The target is a peptidase A2 domain-containing protein from the Patescibacteria group, and the sequence used may represent just one domain. The site spans a helix carrying a pair of glutamines and a pair of isoleucines, along with neighbouring strands and loops. The binder is a nanobody of 121 residues, numbered sequentially along the chain rather than by an antibody scheme. All structures and outcomes here are computed, so experiments might show different effects on binding.

Target sequence: MKFRYKKYSPQVLRPVIPIEVIYESKAVPYEVLVDSGADSNIFDAQIAQILGLDLLLGKHAEVSGITGVEESMYIHNLDILVGGHLFKNVEVGFLKHMGRLGYGVVGQKGFFDLFVVKFDLKKEEIELKPR

Starting nanobody: EVQLVESGGGLVQPGGSLRLSCAASGSISSIYMTAWYRQAPGKGRELVAGIGSGRSIIYADSVKGRFTISRDNAKNTLYLQMNSLRPEDTAVYYCAFWIIDSVTDLVNEYWGQGTLVTVSS

Predicted structure:
């Protein structure tokens, strides 16, 4: 399946793709950056609220930025729909301040282990092949 | 505080078209996401089309190429243009808005009352 890079300004293209996030029969639209440099999937905590997922019941982890400031992340399992294909029991960490980006992140664990991913900036295309 | 009013449903023959509207009124600060859902008799509610927080558009596979979602942010109105309608599109259609409270940063969820679409000859 193929997606186009999303344009943010005349000079900025990012491989942001649309997905559905699914928890207990509730499904919501979302966008995620496909980031080979991310260790895991990190979504906006507001998505957990919308899905009725109790954020604090997830496994707690501390995440440090470059500045050394630690933020709490809560790890849950949920389903995602990507290009019409359902992936069950995907591990996702939720952070409270992701909303400023306008998208979440999918990374090595929980996305790149599900897909062979091809980035083609010249065509402005990203291709996902289920493993 | 926020109310959603759906309109545009009705009875239509197979191959026909309808345009659904969902107008939001009240104190609307910032829209996080919007979507159309539908519920057919004896089935669960399913996502039909949505506009995500980054403004990406998602369609269910069953409606892709036939339905078009759009939003007029000046009027806080969500639309669903439904073309080439089929009997299996018969359902109650619901709009949903997720709106950020600018004071608390909490996302509040609002639903319309539902509008019936019947596709039959």
């Amino acid at each position: 399946m193929k997606f186009r890079y999303k344009k943010y300004s005349p000079q900025v293209l990012r491989p942001v793709i649309p997905i559905e996030v699914i928890y207990e029969s509730k499904a919501v639209p979302y966008e995620v950056l496909v980031d080979s440099g991310a260790d895991s999937n990190i979504f906006d905590a507001q998505i957990a609220q919308i899905l009725g997922l109790d954020l604090l019941l997830g496994k707690h982890a501390e995440v440090s930025g470059i500045t050394g400031v630690e933020e709490s992340m809560y790890i849950h399992n949920l389903d995602i729909l990507v290009g019409g294909h359902l992936f069950k029991n995907v591990e996702v960490g939720f952070l409270k301040h992701m909303g400023r980006l306008g998208y979440g992140v999918v990374g090595q664990k929980g996305f790149f282990d599900l897909f062979v991913v091809k980035f083609d900036l010249k065509k402005e295309e990203i291709e996902l092949k289920p493993r | 505080e926020v109310q959603l009013v759906e309109s545009g449903g009705g009875l239509v023959q197979p191959g026909g078209s309808l345009r659904l509207s969902c107008a939001a009124s009240g104190s609307i600060s910032s829209i996080y996401m919007t979507a159309w859902y539908r519920q057919a008799p004896g089935k669960g509610r399913e996502l039909v089309a949505g506009i995500g927080s980054g403004r990406s558009i998602i369609y269910a596979d069953s409606v892709k190429g036939r339905f078009t979602i759009s939003r007029d942010n000046a009027k806080n109105t969500l639309y669903l243009q439904m073309n080439s309608l089929r009997p299996e599109d018969t359902a109650v259609y619901y709009c949903a808005f997720w709106i950020i409270d600018s004071v608390t940063d909490l996302v509040n969820e609002y639903w319309g009352q539902g509008t019936l679409v019947t596709v039959s000859s």

In the starting model, the binder's CDR1 and CDR3 loops meet the target helix around Gln46 and Ile50, while CDR2 lies along the strands bearing Pro18, Pro29 and Glu31. Each trial is compared with the current lead, the best design up to that point.

The first trial puts isoleucine in place of Tyr32 in CDR1 and is predicted to be damaging. The tyrosine hydrogen-bonds to target Asp44 and rests against Gln46, Ile47 and Ile50. The variant cannot be placed reliably on the target. Isoleucine is hydrophobic but lacks both the ring and the hydroxyl, so it probably cannot serve this partly polar patch as well.

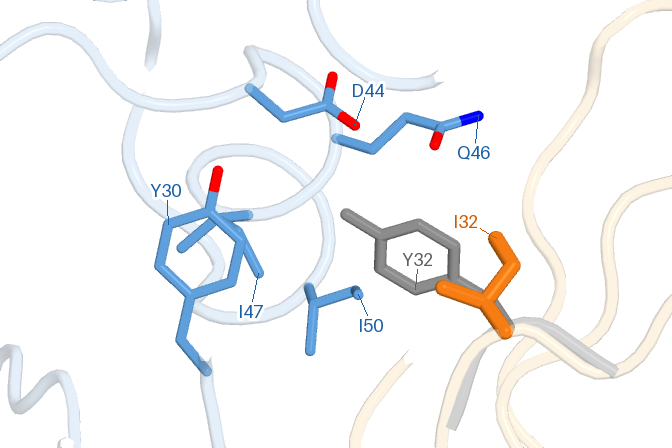
Isoleucine (new side chain, orange) in place of Tyr32 (old side chain, gray), overlaid on the earlier pose, with target Asp44, Gln46, Ile47 and Ile50 in blue. The close-ups each come from a single predicted structure, whose polar contacts are dashed; some don't hold up in repeat predictions, and the text doesn't count them.

Serine in place of Val107, in CDR3, is predicted to be strongly advantageous. Valine lies against target Gln46 and Ile50, and its backbone hydrogen-bonds to Gln49. Serine keeps the Ile50 and Gln49 contacts and bonds to Gln46 through both side chain and backbone, while the binder's Leu106 settles against Gln49. A small hydroxyl side chain appears to suit the glutamine amides on this helix better than a branched hydrocarbon. This design becomes the current lead.

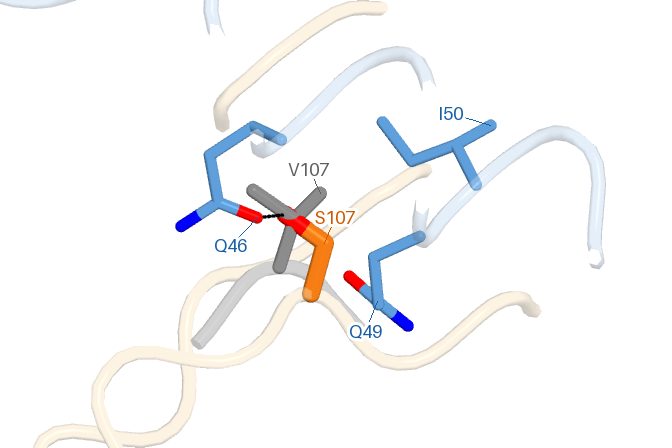
Serine in place of Val107, with target Gln46, Gln49 and Ile50.

Next door, glycine in place of Leu106 is predicted to be damaging. The leucine leans on target Gln49, whereas glycine only grazes Gln46 and Gln49. Removing the side chain gives up that packing and may also loosen the loop, so leucine stays.

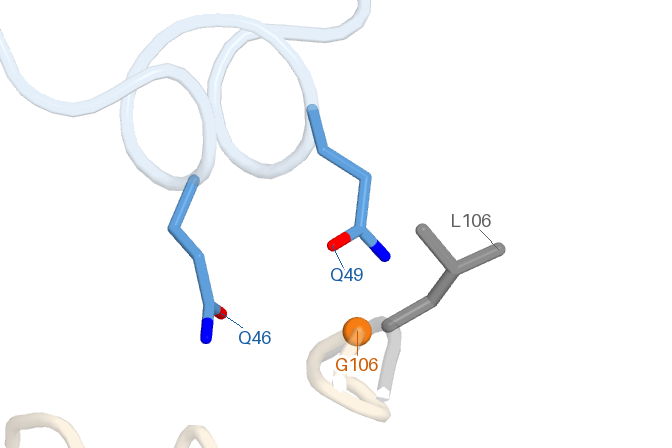
Glycine in place of Leu106, with target Gln46 and Gln49.

With threonine in place of Tyr32, the predicted effect is severely damaging. The nanobody adopts a different pose, in which the threonine has no consistent contact with the target. Although it offers a hydroxyl, threonine is probably too short to reach target Asp44 or cover Ile47 and Ile50 as tyrosine does.

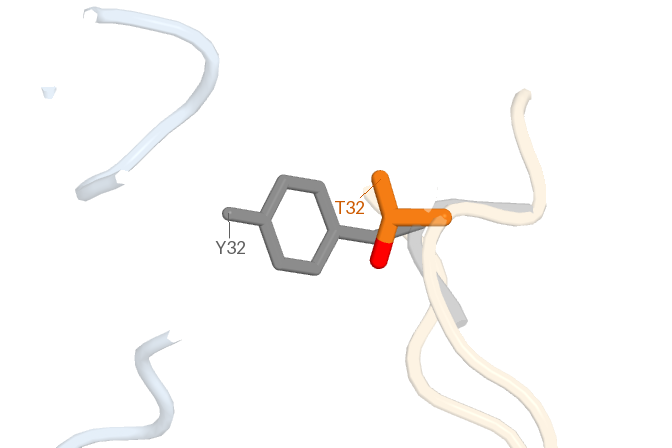
Threonine in place of Tyr32, with the old binder overlaid on the new pose and no target residue near enough to draw.

Alanine in place of the binder's Ile100, in CDR3, is predicted to be highly damaging. The isoleucine makes only glancing contact with target Gln46, yet the variant has no dependable binding pose. The contacts do not explain this result. The side chain may help hold CDR3 in shape.

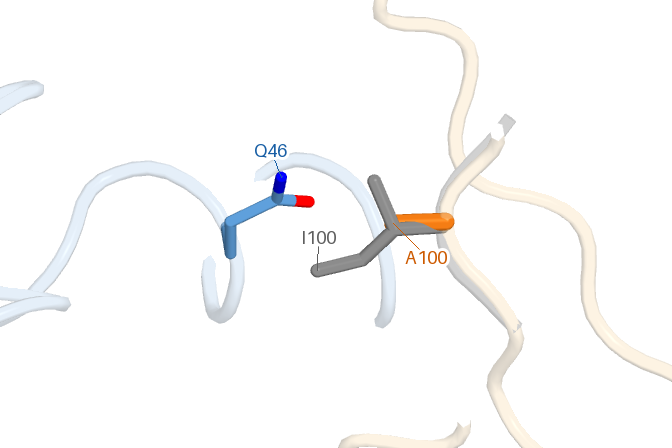
Alanine in place of Ile100, overlaid on the earlier pose, with target Gln46.

A trial of histidine in place of Tyr32 gives a variant predicted to be very damaging. No reliable pose is found, so the bond to target Asp44 and the packing along the helix can no longer be established. Histidine is aromatic and can hydrogen-bond, but its smaller, more polar ring is presumably a poor partner for target Ile47 and Ile50.

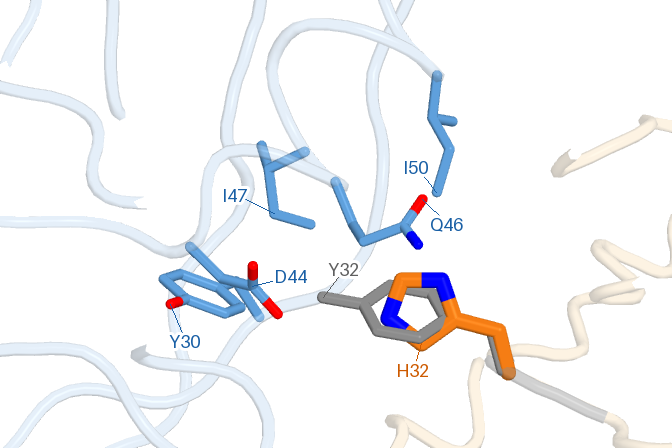
Histidine in place of Tyr32, overlaid on the earlier pose, with target Asp44, Gln46, Ile47 and Ile50.

In CDR2, arginine in place of Gly54 is predicted to be damaging. The glycine backbone hydrogen-bonds to target Lys6 and to the backbone of Gly102. Arginine loses these bonds, instead touching Gly102 and bonding to the backbone of target Arg100. The new contacts do not appear to compensate, perhaps because a side chain here keeps the loop's backbone from approaching the target closely.

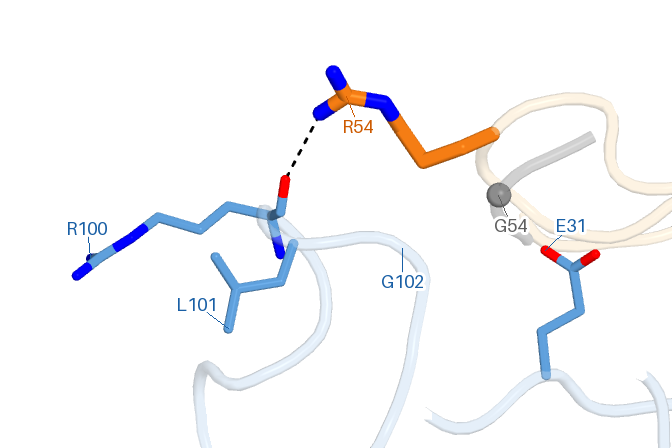
Arginine in place of Gly54, with target Glu31, Arg100, Leu101 and Gly102.

Arginine in place of Ser56, also in CDR2, is predicted to be severely damaging. Serine sits against target Glu31 and hydrogen-bonds to it, whereas the variant's placement is uncertain. A positive charge might seem a good match for glutamate, but arginine is much bulkier than serine and may not fit. Target Arg4 and Lys6 are also nearby and could repel it.

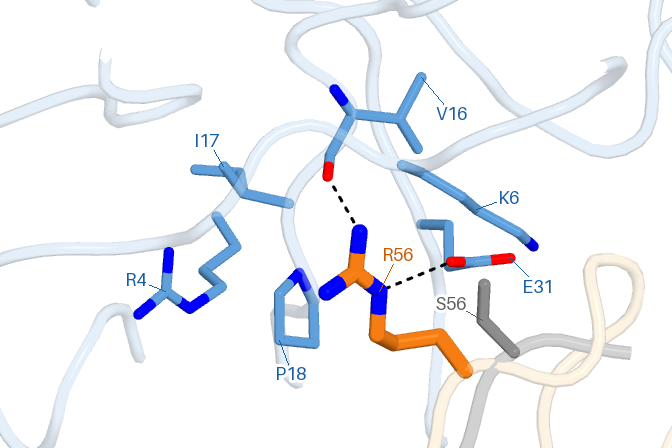
Arginine in place of Ser56, with target Arg4, Lys6, Pro18 and Glu31.

The prediction for valine in place of Leu106 is that it is highly damaging. Leucine rests on target Gln49, while the valine design yields no trustworthy pose. Like glycine, valine lacks leucine's reach. Lost packing alone does not explain why it fares worse than glycine, though branching next to the backbone may distort the loop.

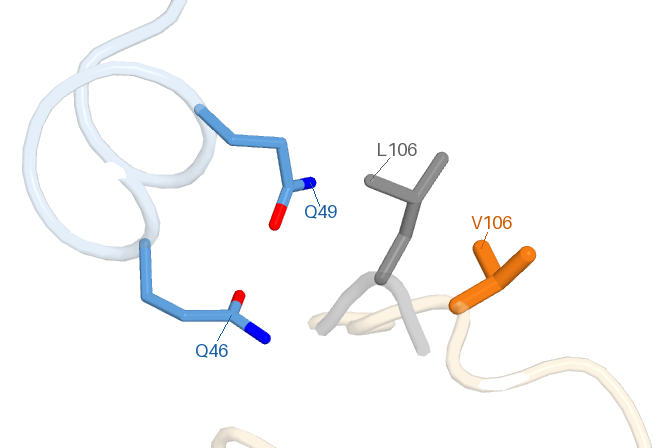
Valine in place of Leu106, overlaid on the earlier pose, with target Gln46 and Gln49.

Valine in place of Ile58, in CDR2, is predicted to be advantageous. Isoleucine contacts target Pro18, Ile19 and Pro29. Valine keeps both prolines and exchanges Ile19 for Glu20. So modest a change in contacts leaves the cause unclear, but the shorter hydrophobic side chain may fit more easily against the proline rings. The edit joins Ser107 in the current lead.

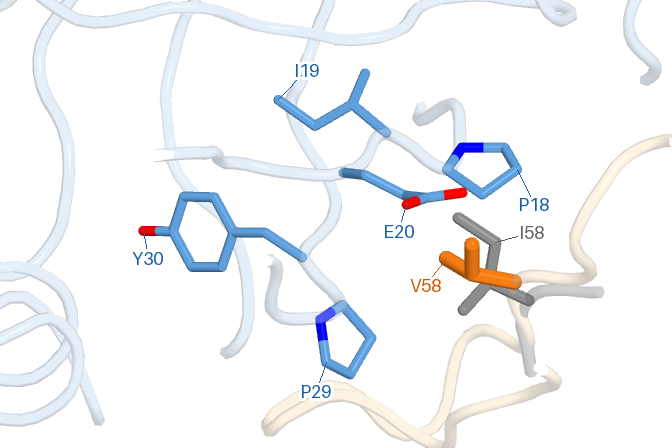
Valine in place of Ile58, with target Pro18, Ile19, Glu20 and Pro29.

Phenylalanine in place of Tyr32 is predicted to be damaging. Its ring still lies against target Gln46, Ile47 and Ile50, but the hydrogen bond to Asp44 is gone. Because the two side chains differ only by a hydroxyl, this trial points to that group as a real contributor in the model. Together with the other substitutions here, it suggests that the position needs both the large ring and its polar tip.

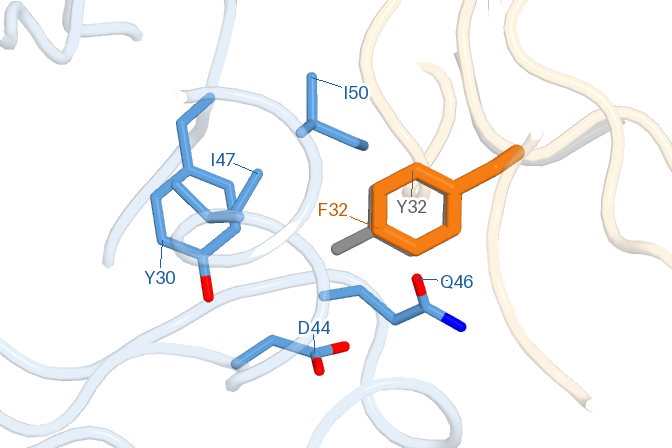
Phenylalanine in place of Tyr32, with target Asp44, Gln46, Ile47 and Ile50.

Putting valine in place of Ser56 is predicted to be strongly damaging. In the current lead, serine hydrogen-bonds to target Lys6 as well as Glu31. Valine touches Pro18 and Glu31 but forms neither bond, leaving a nonpolar group beside charged partners. Given the arginine result, this position seems to require a side chain that is both small and polar.

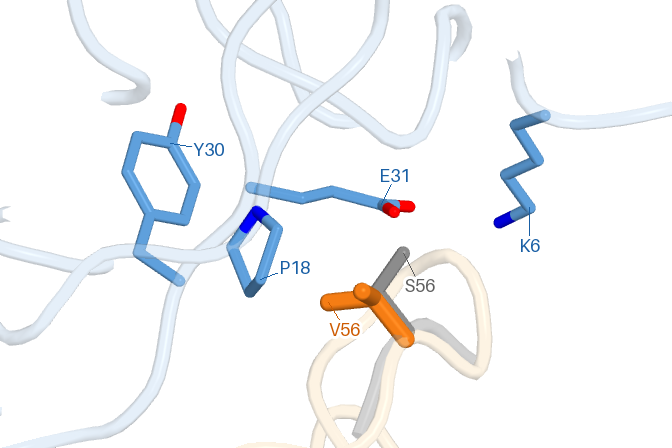
Valine in place of Ser56, with target Lys6, Pro18 and Glu31.

Threonine in place of Gly52, in CDR2, is predicted to be highly advantageous. Glycine scarcely reaches target Pro29. Threonine fits against Pro29, Tyr30 and Glu31 and adds a hydrogen bond to Glu31. It appears to fill unused space along the strand, with a methyl group suited to packing and a hydroxyl suited to the acidic residue. The current lead now carries Thr52, Val58 and Ser107.

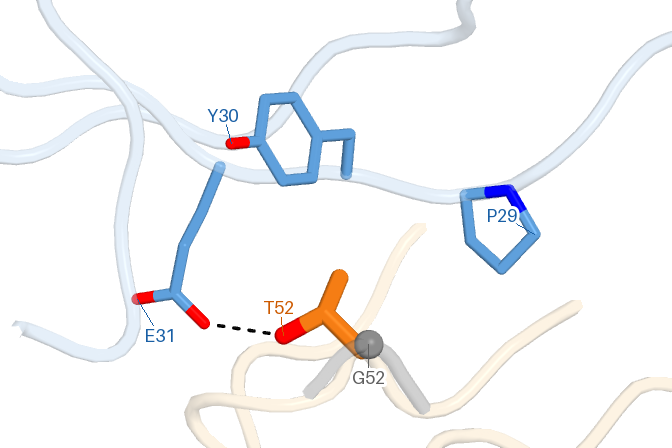
Threonine in place of Gly52, with target Pro29, Tyr30 and Glu31.

In CDR3, proline in place of Glu109 is predicted to be severely damaging. The glutamate forms a salt bridge with target Lys26. With proline, the pose shifts and the residue merely brushes target Glu31. The binder's Tyr32 also loses its bond to Asp44 and its contact with target Ile47, and Thr52 no longer packs against Glu31. Proline both removes the charge and constrains the backbone, and this trial cannot separate the two effects.

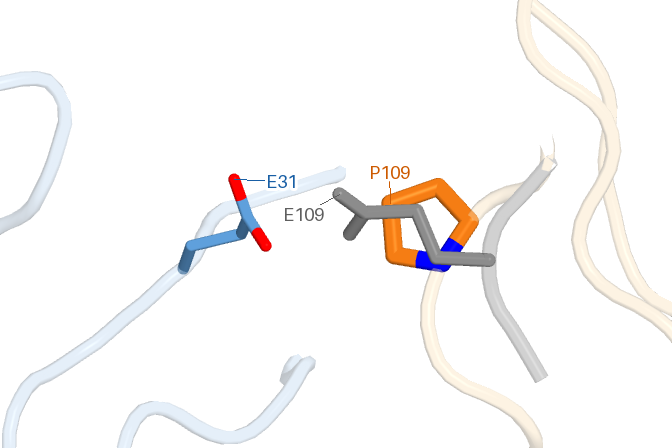
Proline in place of Glu109, with the old binder overlaid on the new pose and target Glu31 shown.

Leucine in place of Ile57, in CDR2, is predicted to be tolerated, with essentially no change. Either residue makes only marginal contact with target Pro18, so exchanging these similar hydrophobic side chains probably alters little at the interface. The current lead keeps its isoleucine.

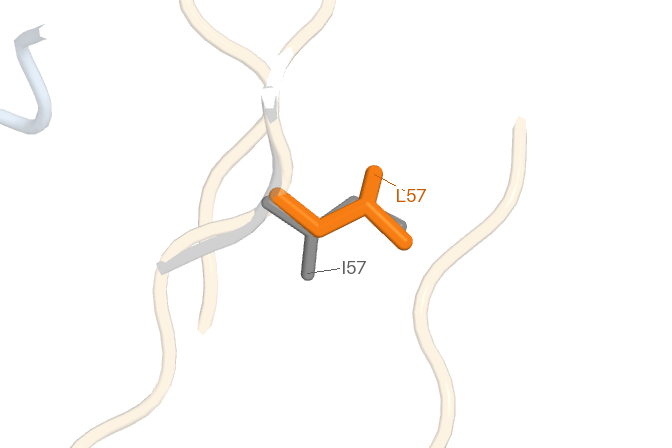
Leucine in place of Ile57, with no target residue near enough to draw.

Asparagine in place of Gly54 is predicted to be very damaging. In the current lead, the glycine backbone hydrogen-bonds to target Lys6 and Glu31, whereas asparagine only rests against Gly102. The disruption spreads along CDR2: Thr52 loses its bond and packing with Glu31, and Ser56 loses its backbone bond to the same residue. As with arginine, adding a side chain seems to disturb a loop shape that glycine allows.

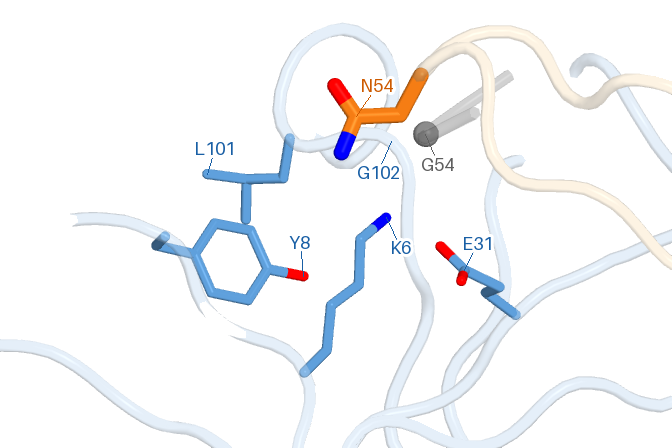
Asparagine in place of Gly54, with target Lys6, Glu31 and Gly102.

The best design overall has threonine in place of Gly52, valine in place of Ile58 and serine in place of Val107. It is predicted to be strongly advantageous relative to the starting nanobody, and its interface is modelled with confidence.

Final nanobody: EVQLVESGGGLVQPGGSLRLSCAASGSISSIYMTAWYRQAPGKGRELVAGITSGRSIVYADSVKGRFTISRDNAKNTLYLQMNSLRPEDTAVYYCAFWIIDSVTDLSNEYWGQGTLVTVSS

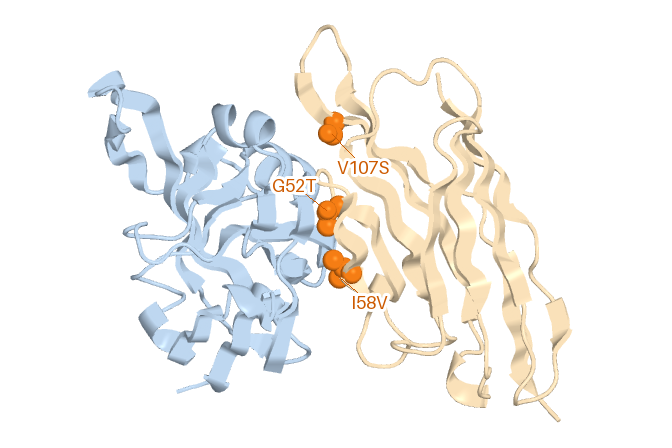
The whole final complex, with the target in pale blue, the binder in pale orange and the side chains that differ from the start as orange spheres.

At the target helix, the predictions favor tyrosine at binder position 32, to cover Ile47 and Ile50 while bonding to Asp44. They also favor a small hydroxyl side chain at 107 for Gln46, and leucine at 106 against Gln49. Along the target strands, they favor threonine at 52, glycine at 54 and serine at 56, which together hydrogen-bond to Glu31 and Lys6, plus a compact hydrophobic residue at 58 against Pro18 and Pro29. The binder's Glu109, paired with target Lys26, and its Ile100 are best kept. Binder Met33, Tyr37, Leu47, Trp98 and Asp105 also contact the target, but their preferences are untested. The predictions argue against removing the ring or hydroxyl at 32, shortening the side chains at 100 or 106, adding a side chain at 54, placing a bulky or nonpolar residue at 56, and introducing proline at 109.